# Redesigning a nanobody against a GIY-YIG nuclease family protein

The target is a GIY-YIG nuclease family protein from Bacillales; the binder is a nanobody. Both are numbered sequentially along the chains shown.

Target sequence: MYDQLKQIIDNQVTYENWHDALKSVHAIYLITDLTEGRQYVGSAYGADSLFQRWKTYVETKHGNNKRLIKYLIEHPDYYHQFQFSILQVIPKTILQKEVIDLENLYKEKLGTRLANGLNEN

Starting nanobody: QVQLVESGGGLVQSGDSLRLSCTASGRTSSILVIGWYRQAPGKRRELVADIYSNGHKTYADSVKGRFTISRDNTKDTVYLQMNSLKPEDTAVYYCNAILDDDDEPYWGKGTQVTVSS

A model of the two together, with the target as the first chain:
Amino acid sequence: MYDQLKQIIDNQVTYENWHDALKSVHAIYLITDLTEGRQYVGSAYGADSLFQRWKTYVETKHGNNKRLIKYLIEHPDYYHQFQFSILQVIPKTILQKEVIDLENLYKEKLGTRLANGLNEN
Amino acid sequence: QVQLVESGGGLVQSGDSLRLSCTASGRTSSILVIGWYRQAPGKRRELVADIYSNGHKTYADSVKGRFTISRDNTKDTVYLQMNSLKPEDTAVYYCNAILDDDDEPYWGKGTQVTVSS
Repeated sequence: MYDQLKQIIDNQVTYENWHDALKSVHAIYLITDLTEGRQYVGSAYGADSLFQRWKTYVETKHGNNKRLIKYLIEHPDYYHQFQFSILQVIPKTILQKEVIDLENLYKEKLGTRLANGLNEN
Repeated sequence: QVQLVESGGGLVQSGDSLRLSCTASGRTSSILVIGWYRQAPGKRRELVADIYSNGHKTYADSVKGRFTISRDNTKDTVYLQMNSLKPEDTAVYYCNAILDDDDEPYWGKGTQVTVSS
């Protein structure tokens, strides 16, 4: 949940093992809005770890994603019900095309680009 | 296409106040969120405060109660009122905007804020 993730991100000493784990992985991740059951598929790869990507969501609530920005404009408090999950750990050597293909696979399987989802593409 | 120009930075003492301004020009009606990030030497850029097109505001925990973001739509200008400044607030402050019709965020050149003890 967002509030638990924020607690972990903001408290390195208390959650050192979480910081180390999140900094060590790249992943395809899922955000589920538990208020309405809407889902968003994203990725953390390249120069940034899952830690840095999820820290951006803690800071901004929407990770700078336009669809999530628009969603939170309409529903400012829904971010409290965002659940963050890892779908698949990916190797650091993965190619960008492979990440895009994996994202598209999960978006299709979960229907997140449909009207009831939160992905633009 | 927007251009963002920051002003109002400077050198102040601990406990002082400053007001930063960011003036946007161009396709300002497409702005979904506009606000302020800061970057201290050797650190990553971090969100300070932003304001959404519906008027909703958010603040970093480190500045809540001390900083206030506001917007003057008649001038396409966003303000950051910074009260009770601390040495830890020393950074380059950048204006940032995300537009509905563009994939990349827009950044200003930054304005330096230095708070001496």

Every structure here is computed, and every effect comes from comparing how a prediction model rates the interfaces, not from a laboratory measurement.

## CDR1 and CDR3 around Ile69

What happens when the starting nanobody takes Val33Pro in CDR1 with Ile98Trp, Asp101Tyr and Asp103Lys in CDR3? The result is a far poorer predicted binder, so the starting design stays as the template. There, Ile98 rests against the target's Asn64 and Ile69, Asp103 forms a salt bridge with its Lys66, and Val33 and Asp101 make only marginal contact. The variant has no reliably placed complex, so its new contacts can't be read. One likely problem is Asp103Lys, which sets a positive charge where a negative one had faced Lys66.

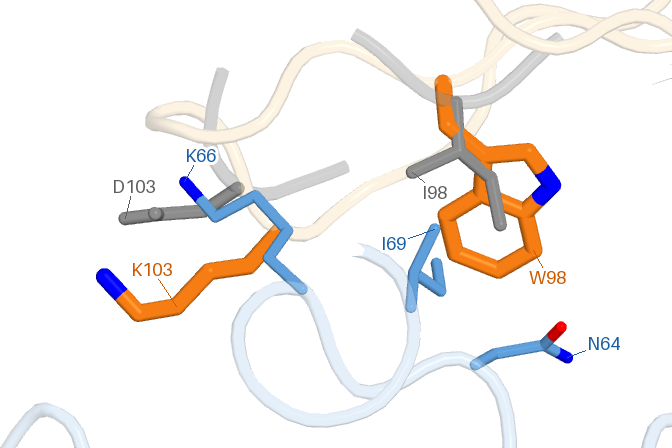
Ile98Trp and Asp103Lys laid onto the earlier design's pose, with the old side chains in gray, the new ones in orange and the target's Asn64, Lys66 and Ile69 in blue. Dashes in these pictures mark polar contacts in a single prediction; only those that persist from model to model count as bonds in the text.

Can the same region take Val33Tyr, Ile98Phe, Leu99Ile and Asp101Glu? This combination is a better predicted binder, and all four swaps carry forward into the template. Tyr33 now hydrogen-bonds to the target's His62 and lies against His62 and Ile69, where Val33 had only grazed Ile69. Phe98 keeps Asn64 and Ile69 and adds Lys66. Residues 99 and 101 stay at the margin near Lys66. Leu32 loses its contact with Ile69, and Leu47 its contact with Glu59. The larger aromatic side chains probably cover more of the target, though the round can't divide the credit.

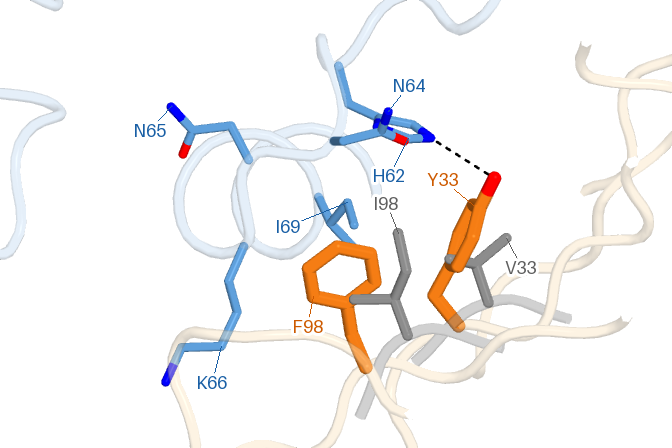
Val33Tyr and Ile98Phe beside the target's His62, Asn64, Asn65, Lys66 and Ile69.

Does the new template accept Tyr33Thr, Ser53Asn, Ile99Leu and Asp102Glu? It becomes less likely to bind, by the model, and the template stands. Thr33 loses everything Tyr33 had at the target's His62 and only brushes Ile69. At position 102, the backbone hydrogen bond to Lys66 disappears. Asn53 and Leu99 remain as peripheral as their predecessors, near Ile73 and Lys66. Leu32 regains Ile69, but that doesn't offset the rest. Threonine's small size is a plausible part of the loss.

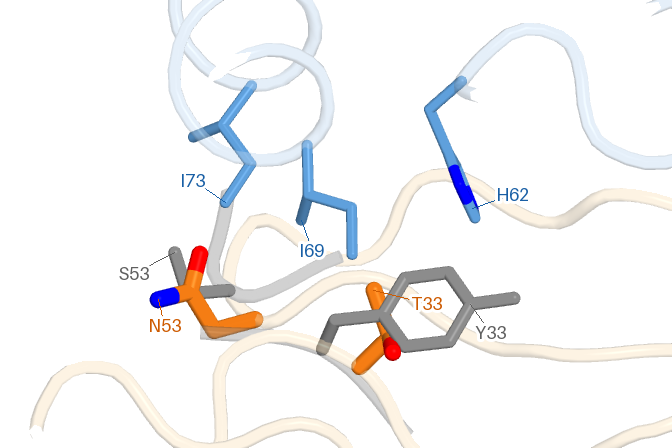
Tyr33Thr and Ser53Asn with the target's His62, Ile69 and Ile73.

## CDR2 from His62 to Pro76

How does CDR2 respond to Ser53Asp, His56Asn and Thr58Ile, with Phe98Ile added in CDR3? The set is predicted to be severely damaging, and none of it is kept. In the template, His56 sits against the target's Pro76, Thr58 against Lys61, and Phe98 against Asn64, Lys66 and Ile69; Ser53 is just within reach of Ile73. The variant's pose is too uncertain to show what replaces these contacts. Ile98 also occurs in the starting design, which has a readable pose, so it is unlikely to be the whole explanation.

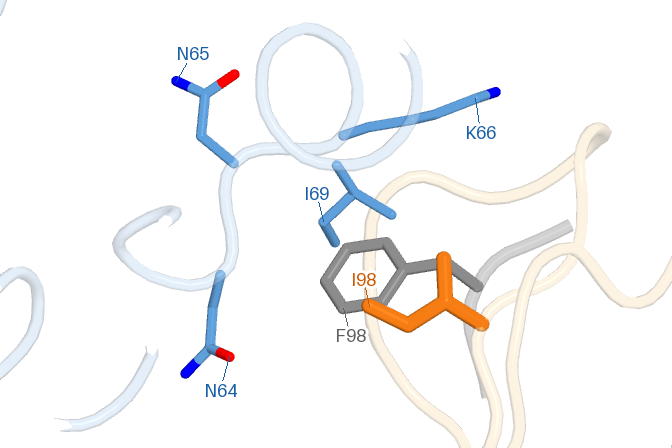
Phe98Ile near the target's Asn64, Asn65, Lys66 and Ile69.

What if Ser30Arg and Tyr33Val in CDR1 join Asn54Ser in CDR2 and Phe98Ile in CDR3? Predicted binding is reduced, and the template is unchanged. Val33 still touches the target's Ile69 but gives up His62. Ser54 loses both the side-chain hydrogen bond to the backbone of Ile73 and the close packing there, while Ile98 drops Lys66. Arg30, like Ser30, finds no steady partner. Leu32 gains Ile69 and Tyr52 gains a hydrogen bond to His62, yet the balance is negative. Three smaller side chains probably leave less contact surface.

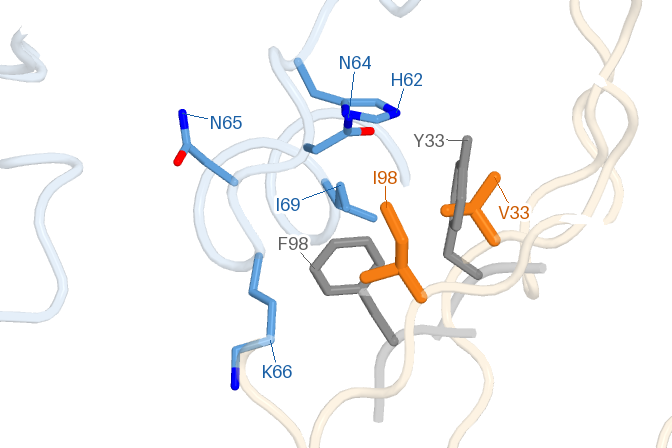
Tyr33Val and Phe98Ile with the target's His62, Asn64, Asn65, Lys66 and Ile69.

Would more ring-bearing residues help, through Tyr33His, Asp50Tyr and Ser53Tyr, alongside Ile99Leu? By the model, this version is much less likely to bind, and the template holds. Tyr33 had been bonded to the target's His62 and resting on Ile69; Asp50 lay at the edge of His62, Ser53 near Ile73 and Ile99 near Lys66. No dependable arrangement emerges for the replacements. Two added tyrosines may simply be too bulky for CDR2, but the round cannot separate them from the other swaps.

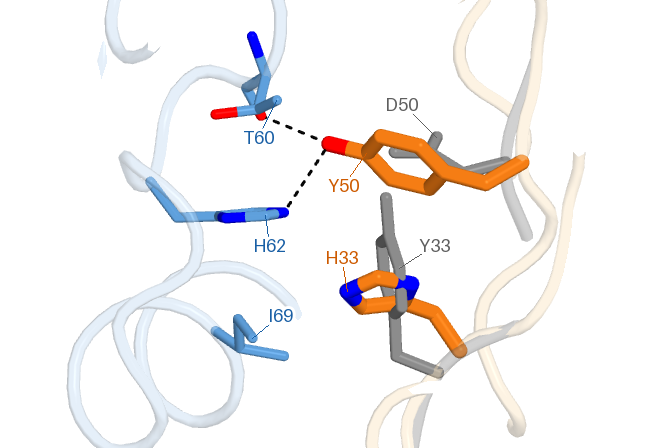
Tyr33His and Asp50Tyr near the target's Thr60, His62 and Ile69.

Can aliphatic side chains stand in for aromatic ones, with Tyr52Leu and Phe98Leu, while Asp100Glu and Asp102Thr alter CDR3? The combination is predicted to destabilize the complex, so it is set aside. Leu52 retains the target's Ile73 but loses Ile69, and Leu98 retains only Lys66. Glu100 and Thr102 reproduce the old contacts: both backbones still bond to Lys66, and Glu100 keeps the salt bridge with Lys70. Thr58 gains a hydrogen bond to Lys61, but the unchanged Tyr33 loses His62. The missing aromatic surface is the likeliest weakness.

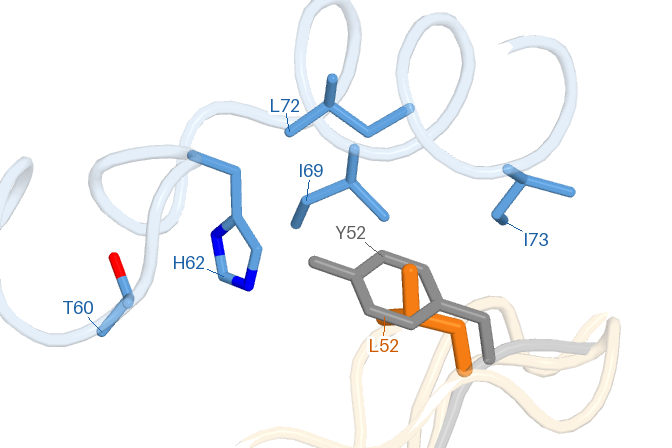
Tyr52Leu with the target's Thr60, His62, Ile69, Leu72 and Ile73.

## Acidic CDR3 and the lysines

How much depends on the acids, if Asp102Glu and Asp103Gly are combined with His56Tyr and Phe98Ile? This is a far poorer predicted binder, and the template remains. Asp102 had offered the target's Lys66 a backbone hydrogen bond, and Asp103 a salt bridge, although Asp103 also lies near the like-charged Glu120. His56 had covered Pro76, and Phe98 had covered Asn64, Lys66 and Ile69. The new complex is not placed well enough to compare. Gly103 has no charge to offer Lys66, which may contribute.

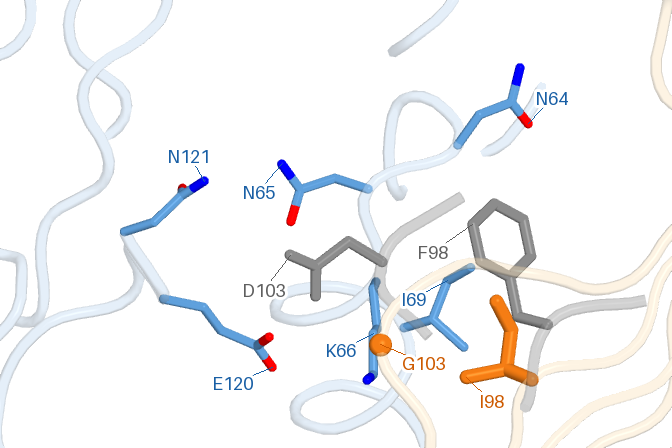
Phe98Ile and Asp103Gly with the target's Asn64, Asn65, Lys66, Ile69, Glu120 and Asn121.

Are Leu32Tyr and Asp100Glu, a smaller pair of swaps, any easier to absorb? Predicted binding is still reduced, and neither is adopted. Tyr32 keeps Leu32's contacts with the target's Lys66, Lys70 and Ile73, and even adds Ile69. Glu100 preserves the backbone bond to Lys66 and the salt bridge with Lys70. The contacts therefore don't explain the loss, a reminder that a longer contact list need not mean a better prediction.

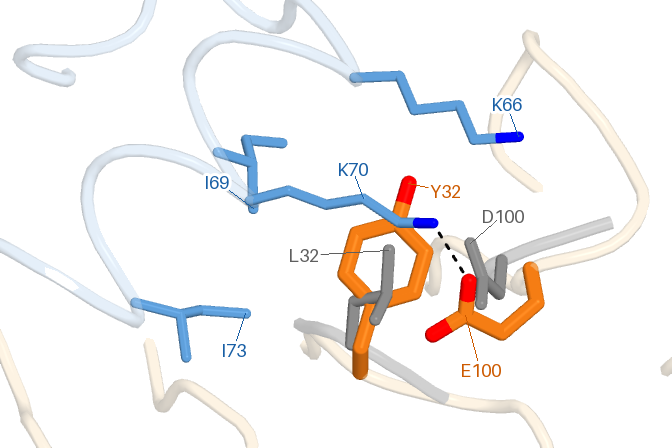
Leu32Tyr and Asp100Glu with the target's Lys66, Ile69, Lys70 and Ile73.

What follows from Asp50Leu and Tyr52Ile in CDR2 with Asp102Tyr and Asp103Glu in CDR3? The four together are predicted to be highly damaging, and the template keeps its own residues. Tyr52 had spanned the target's Ile69 and Ile73, Asp50 had sat at the fringe of His62, and Asp102 and Asp103 had both engaged Lys66. The model cannot settle the variant against the target. Glu103 retains the negative charge, so charge loss at 103 is not the cause; losing Tyr52's aromatic ring is one candidate.

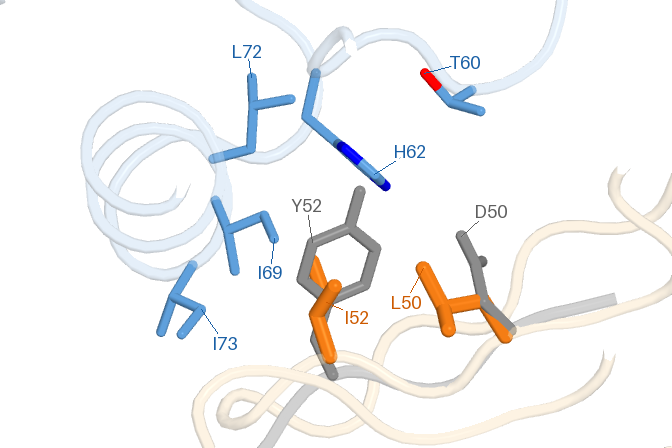
Tyr52Ile and Asp50Leu laid onto the earlier design's pose, near the target's Thr60, His62, Ile69, Leu72 and Ile73.

## Tyr33 between His62 and Ile69

Can CDR1 and CDR2 be trimmed together, using Tyr33Val, His56Leu and Thr58Ala, with a larger Asp50Tyr among them? The model makes this much less likely to bind, and the template carries on. The swaps affect Tyr33's contacts with the target's His62 and Ile69, His56's with Pro76, Thr58's with Lys61, and Asp50's slight approach to His62. What replaces them is unclear, because the docking is uncertain. Val33 alone seems an insufficient cause, since it appeared earlier in a variant with a readable pose and a milder loss.

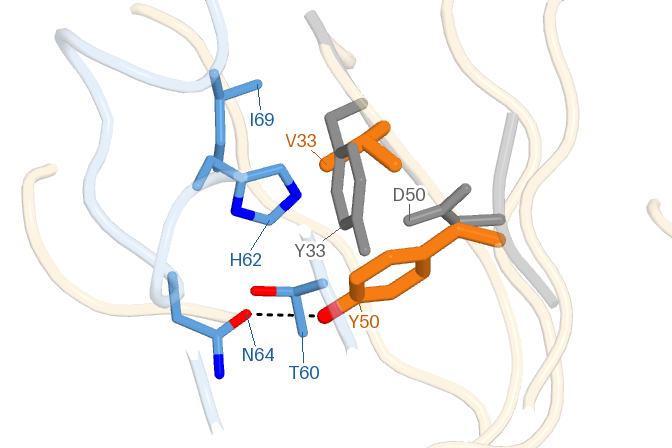
Tyr33Val and Asp50Tyr with the target's Thr60, His62, Asn64 and Ile69.

What does Tyr33Ser do when paired only with Asp102Asn? The pair gives a poorer predicted binder and is not kept. Ser33 has no steady contact with the target, so both His62 and Ile69 lose their tyrosine partner. Asn102 no longer makes the backbone hydrogen bond to Lys66. Leu32 moves onto Ile69 and Tyr52 bonds to His62, a partial repair at best. Serine is probably too small to replace tyrosine here, though Asn102 may share the blame.

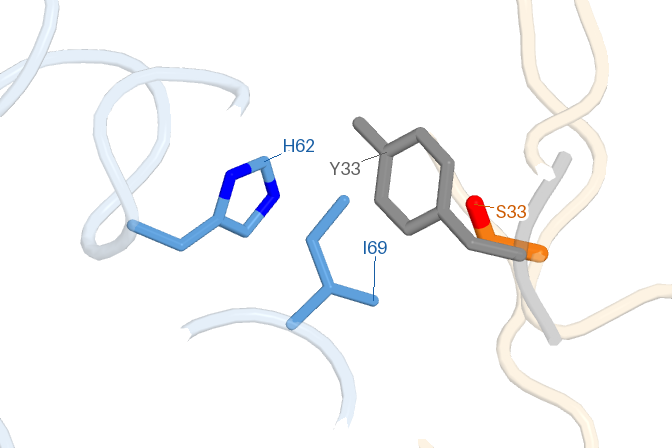
Tyr33Ser near the target's His62 and Ile69.

Could polar, potentially charged side chains work instead, as Tyr33Lys and Phe98His? They are predicted to destabilize the complex, leaving the template as it was. Lys33 still lies along the target's His62 and Ile69 but lacks tyrosine's hydrogen bond. His98 gains one to the backbone of Asn64 and keeps Asn64 and Ile69, while losing Lys66. Leu32 and Tyr52 also pick up contacts with Ile69 and His62. Trading aromatic surface for polarity is probably unfavorable beside Ile69.

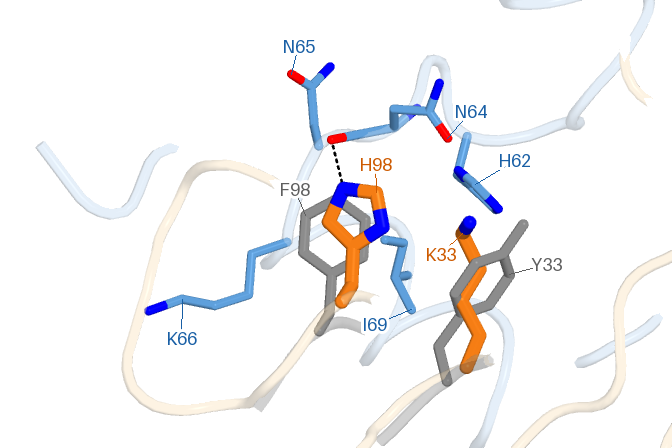
Phe98His and Tyr33Lys with the target's His62, Asn64, Asn65, Lys66 and Ile69.

Is shape enough without the polar groups, in Tyr33Ile and Tyr52Phe, when Asn54Asp and Phe98Thr come too? By the model, the combination is less likely to bind, and it goes no further. Ile33 covers the target's His62 and Ile69 without the hydrogen bond. Phe52 holds Ile69 and Ile73 and adds His62. Asp54 stays against Ile73 but loses its bond to the backbone there, and Thr98 loses Asn64. The missing hydrogen bonds and the smaller residue at 98 are reasonable suspects.

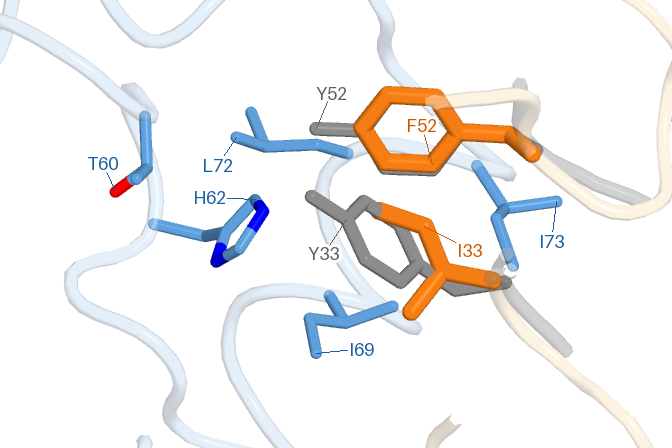
Tyr52Phe and Tyr33Ile with the target's Thr60, His62, Ile69, Leu72 and Ile73.

## Leu32 and Asp100 along the lysine helix

How do Leu32Pro and Phe98Leu fare as a pair? Predicted binding is greatly reduced, and the template keeps Leu32 and Phe98. Leu32 reaches the target's Lys66, Lys70 and Ile73, while Phe98 covers Asn64, Lys66 and Ile69. The pair yields no trustworthy placement. Leu98 was present in an earlier variant with a readable pose, so Pro32 is the stronger suspect; it offers less hydrophobic surface than leucine.

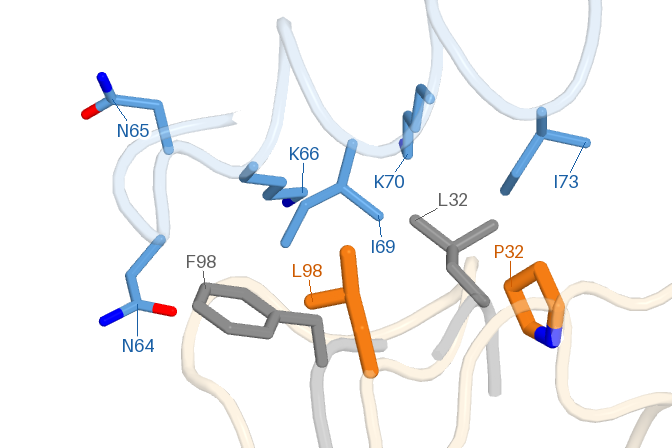
Phe98Leu and Leu32Pro near the target's Asn64, Asn65, Lys66, Ile69, Lys70 and Ile73.

Does CDR3 need its charges at 100 and 101, or will Asp100Gln and Glu101Gly do? The pair is predicted to be severely damaging, and the acids stay. Asp100 had joined a backbone hydrogen bond to the target's Lys66 with a salt bridge to Lys70; Glu101 had only skirted Lys66. The altered complex can't be placed with confidence. Neutral Gln100 cannot form that salt bridge, a likely contributor, although Gly101 is not ruled out.

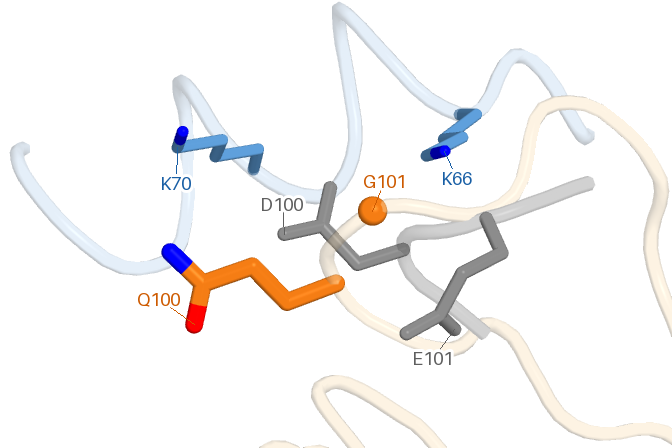
Asp100Gln and Glu101Gly with the target's Lys66 and Lys70.

## CDR2 position 54 at Ile73

Is there room for a large ring at 54, with Asn54Trp beside Tyr52Phe? The outcome is a far poorer predicted binder, and the template is retained. Asn54 had bonded through its side chain to the backbone of the target's Ile73 and rested against that residue; Tyr52 had covered Ile69 and Ile73. The new pose is unresolved. Phe52 kept a readable pose in an earlier combination, so the much bulkier Trp54 is the likelier difficulty.

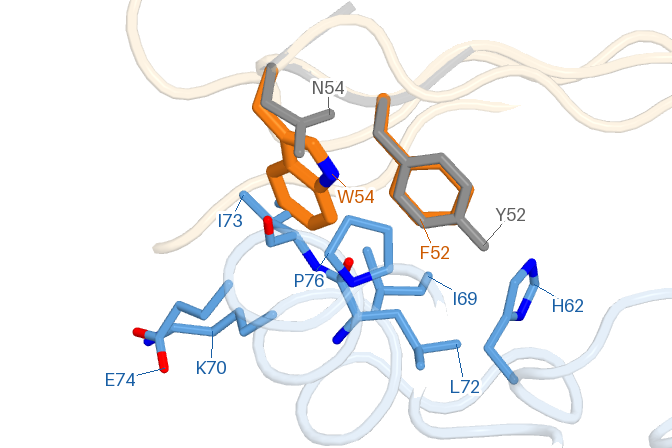
Asn54Trp and Tyr52Phe laid onto the earlier design's pose, near the target's His62, Ile69, Lys70, Leu72, Ile73, Glu74 and Pro76.

And a mid-sized hydrophobic residue there, Asn54Leu, with Ile99Leu in CDR3? This pair is predicted to be advantageous, and both swaps enter the template. Leu54 gives up the hydrogen bond to the backbone of the target's Ile73 but still lies against its side chain. Leu99, the starting residue restored, remains at the edge of Lys66. Leucine's hydrophobic character probably suits Ile73 better than asparagine's polarity, although Leu99 could also contribute.

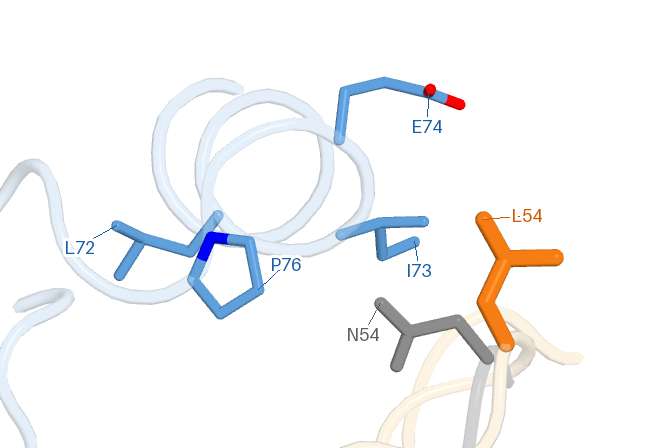
Asn54Leu with the target's Leu72, Ile73, Glu74 and Pro76.

Does the updated template tolerate Leu54Asn again, together with Tyr33Val, Lys57Thr and Phe98Ile? It becomes a far poorer predicted binder, and none of the four is accepted. Asn54 recovers its bond to the backbone of the target's Ile73, but Val33 loses His62 and Ile98 loses Lys66. Position 57 has no steady contact either way. Tyr52 gains His62 while losing Leu72, and Leu32 gains Ile69. Less aromatic surface is a plausible factor, but the contacts don't fully account for so large a drop.

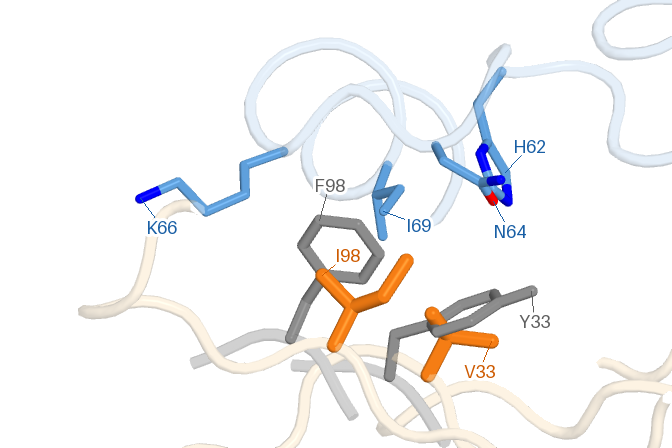
Phe98Ile and Tyr33Val with the target's His62, Asn64, Lys66 and Ile69.

## The whole interface

The best design overall is the template that includes Leu54 and Leu99. It differs from the starting nanobody by Val33Tyr, Asn54Leu, Ile98Phe and Asp101Glu, and is a far better predicted binder, with moderate confidence in its modelled interface.

Final nanobody: QVQLVESGGGLVQSGDSLRLSCTASGRTSSILYIGWYRQAPGKRRELVADIYSLGHKTYADSVKGRFTISRDNTKDTVYLQMNSLKPEDTAVYYCNAFLDEDDEPYWGKGTQVTVSS

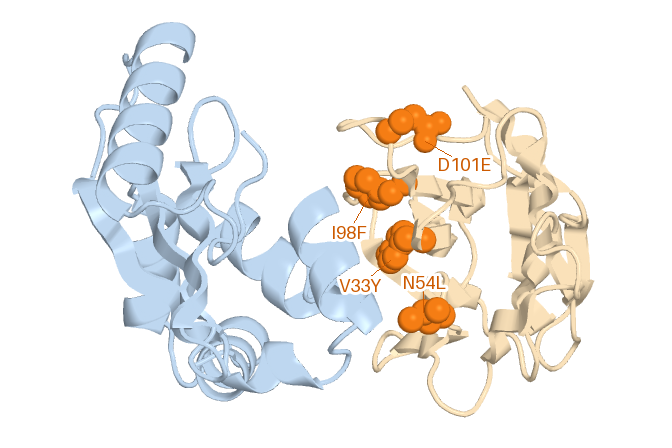
The whole final complex, with the target in pale blue, the binder in pale orange and the side chains that differ from the start as orange spheres.

## What this target wants from a binder

The predictions favor a binder that joins aromatic and aliphatic surface to well-placed negative charge. At 33, tyrosine serves the target's His62 and Ile69; threonine, valine, histidine, serine, lysine and isoleucine all appear in losing combinations. At 98, phenylalanine covers Asn64, Lys66 and Ile69, and no replacement tried improves the prediction. Tyr52 is best kept against Ile69 and Ile73, as is Leu32 against Lys66, Lys70 and Ile73.

At 54, the predictions favor leucine beside Ile73 and give reason to avoid tryptophan, though neither was tested alone. In CDR3, acids suit the target's lysines: Asp100 pairs with Lys70 and Asp103 with Lys66. Keeping the charge is not a guarantee, since glutamate at either position appears only in losing rounds. Asp102 matters through its backbone bond to Lys66, so a replacement there should be judged by whether that bond survives.

The predictions also advise caution with Asp50, His56 and Thr58, whose swaps appear only in heavily losing combinations. Above all, they warn against lysine at 103, proline at 32 and wholesale changes to CDR2, while leaving open how much each swap contributes by itself.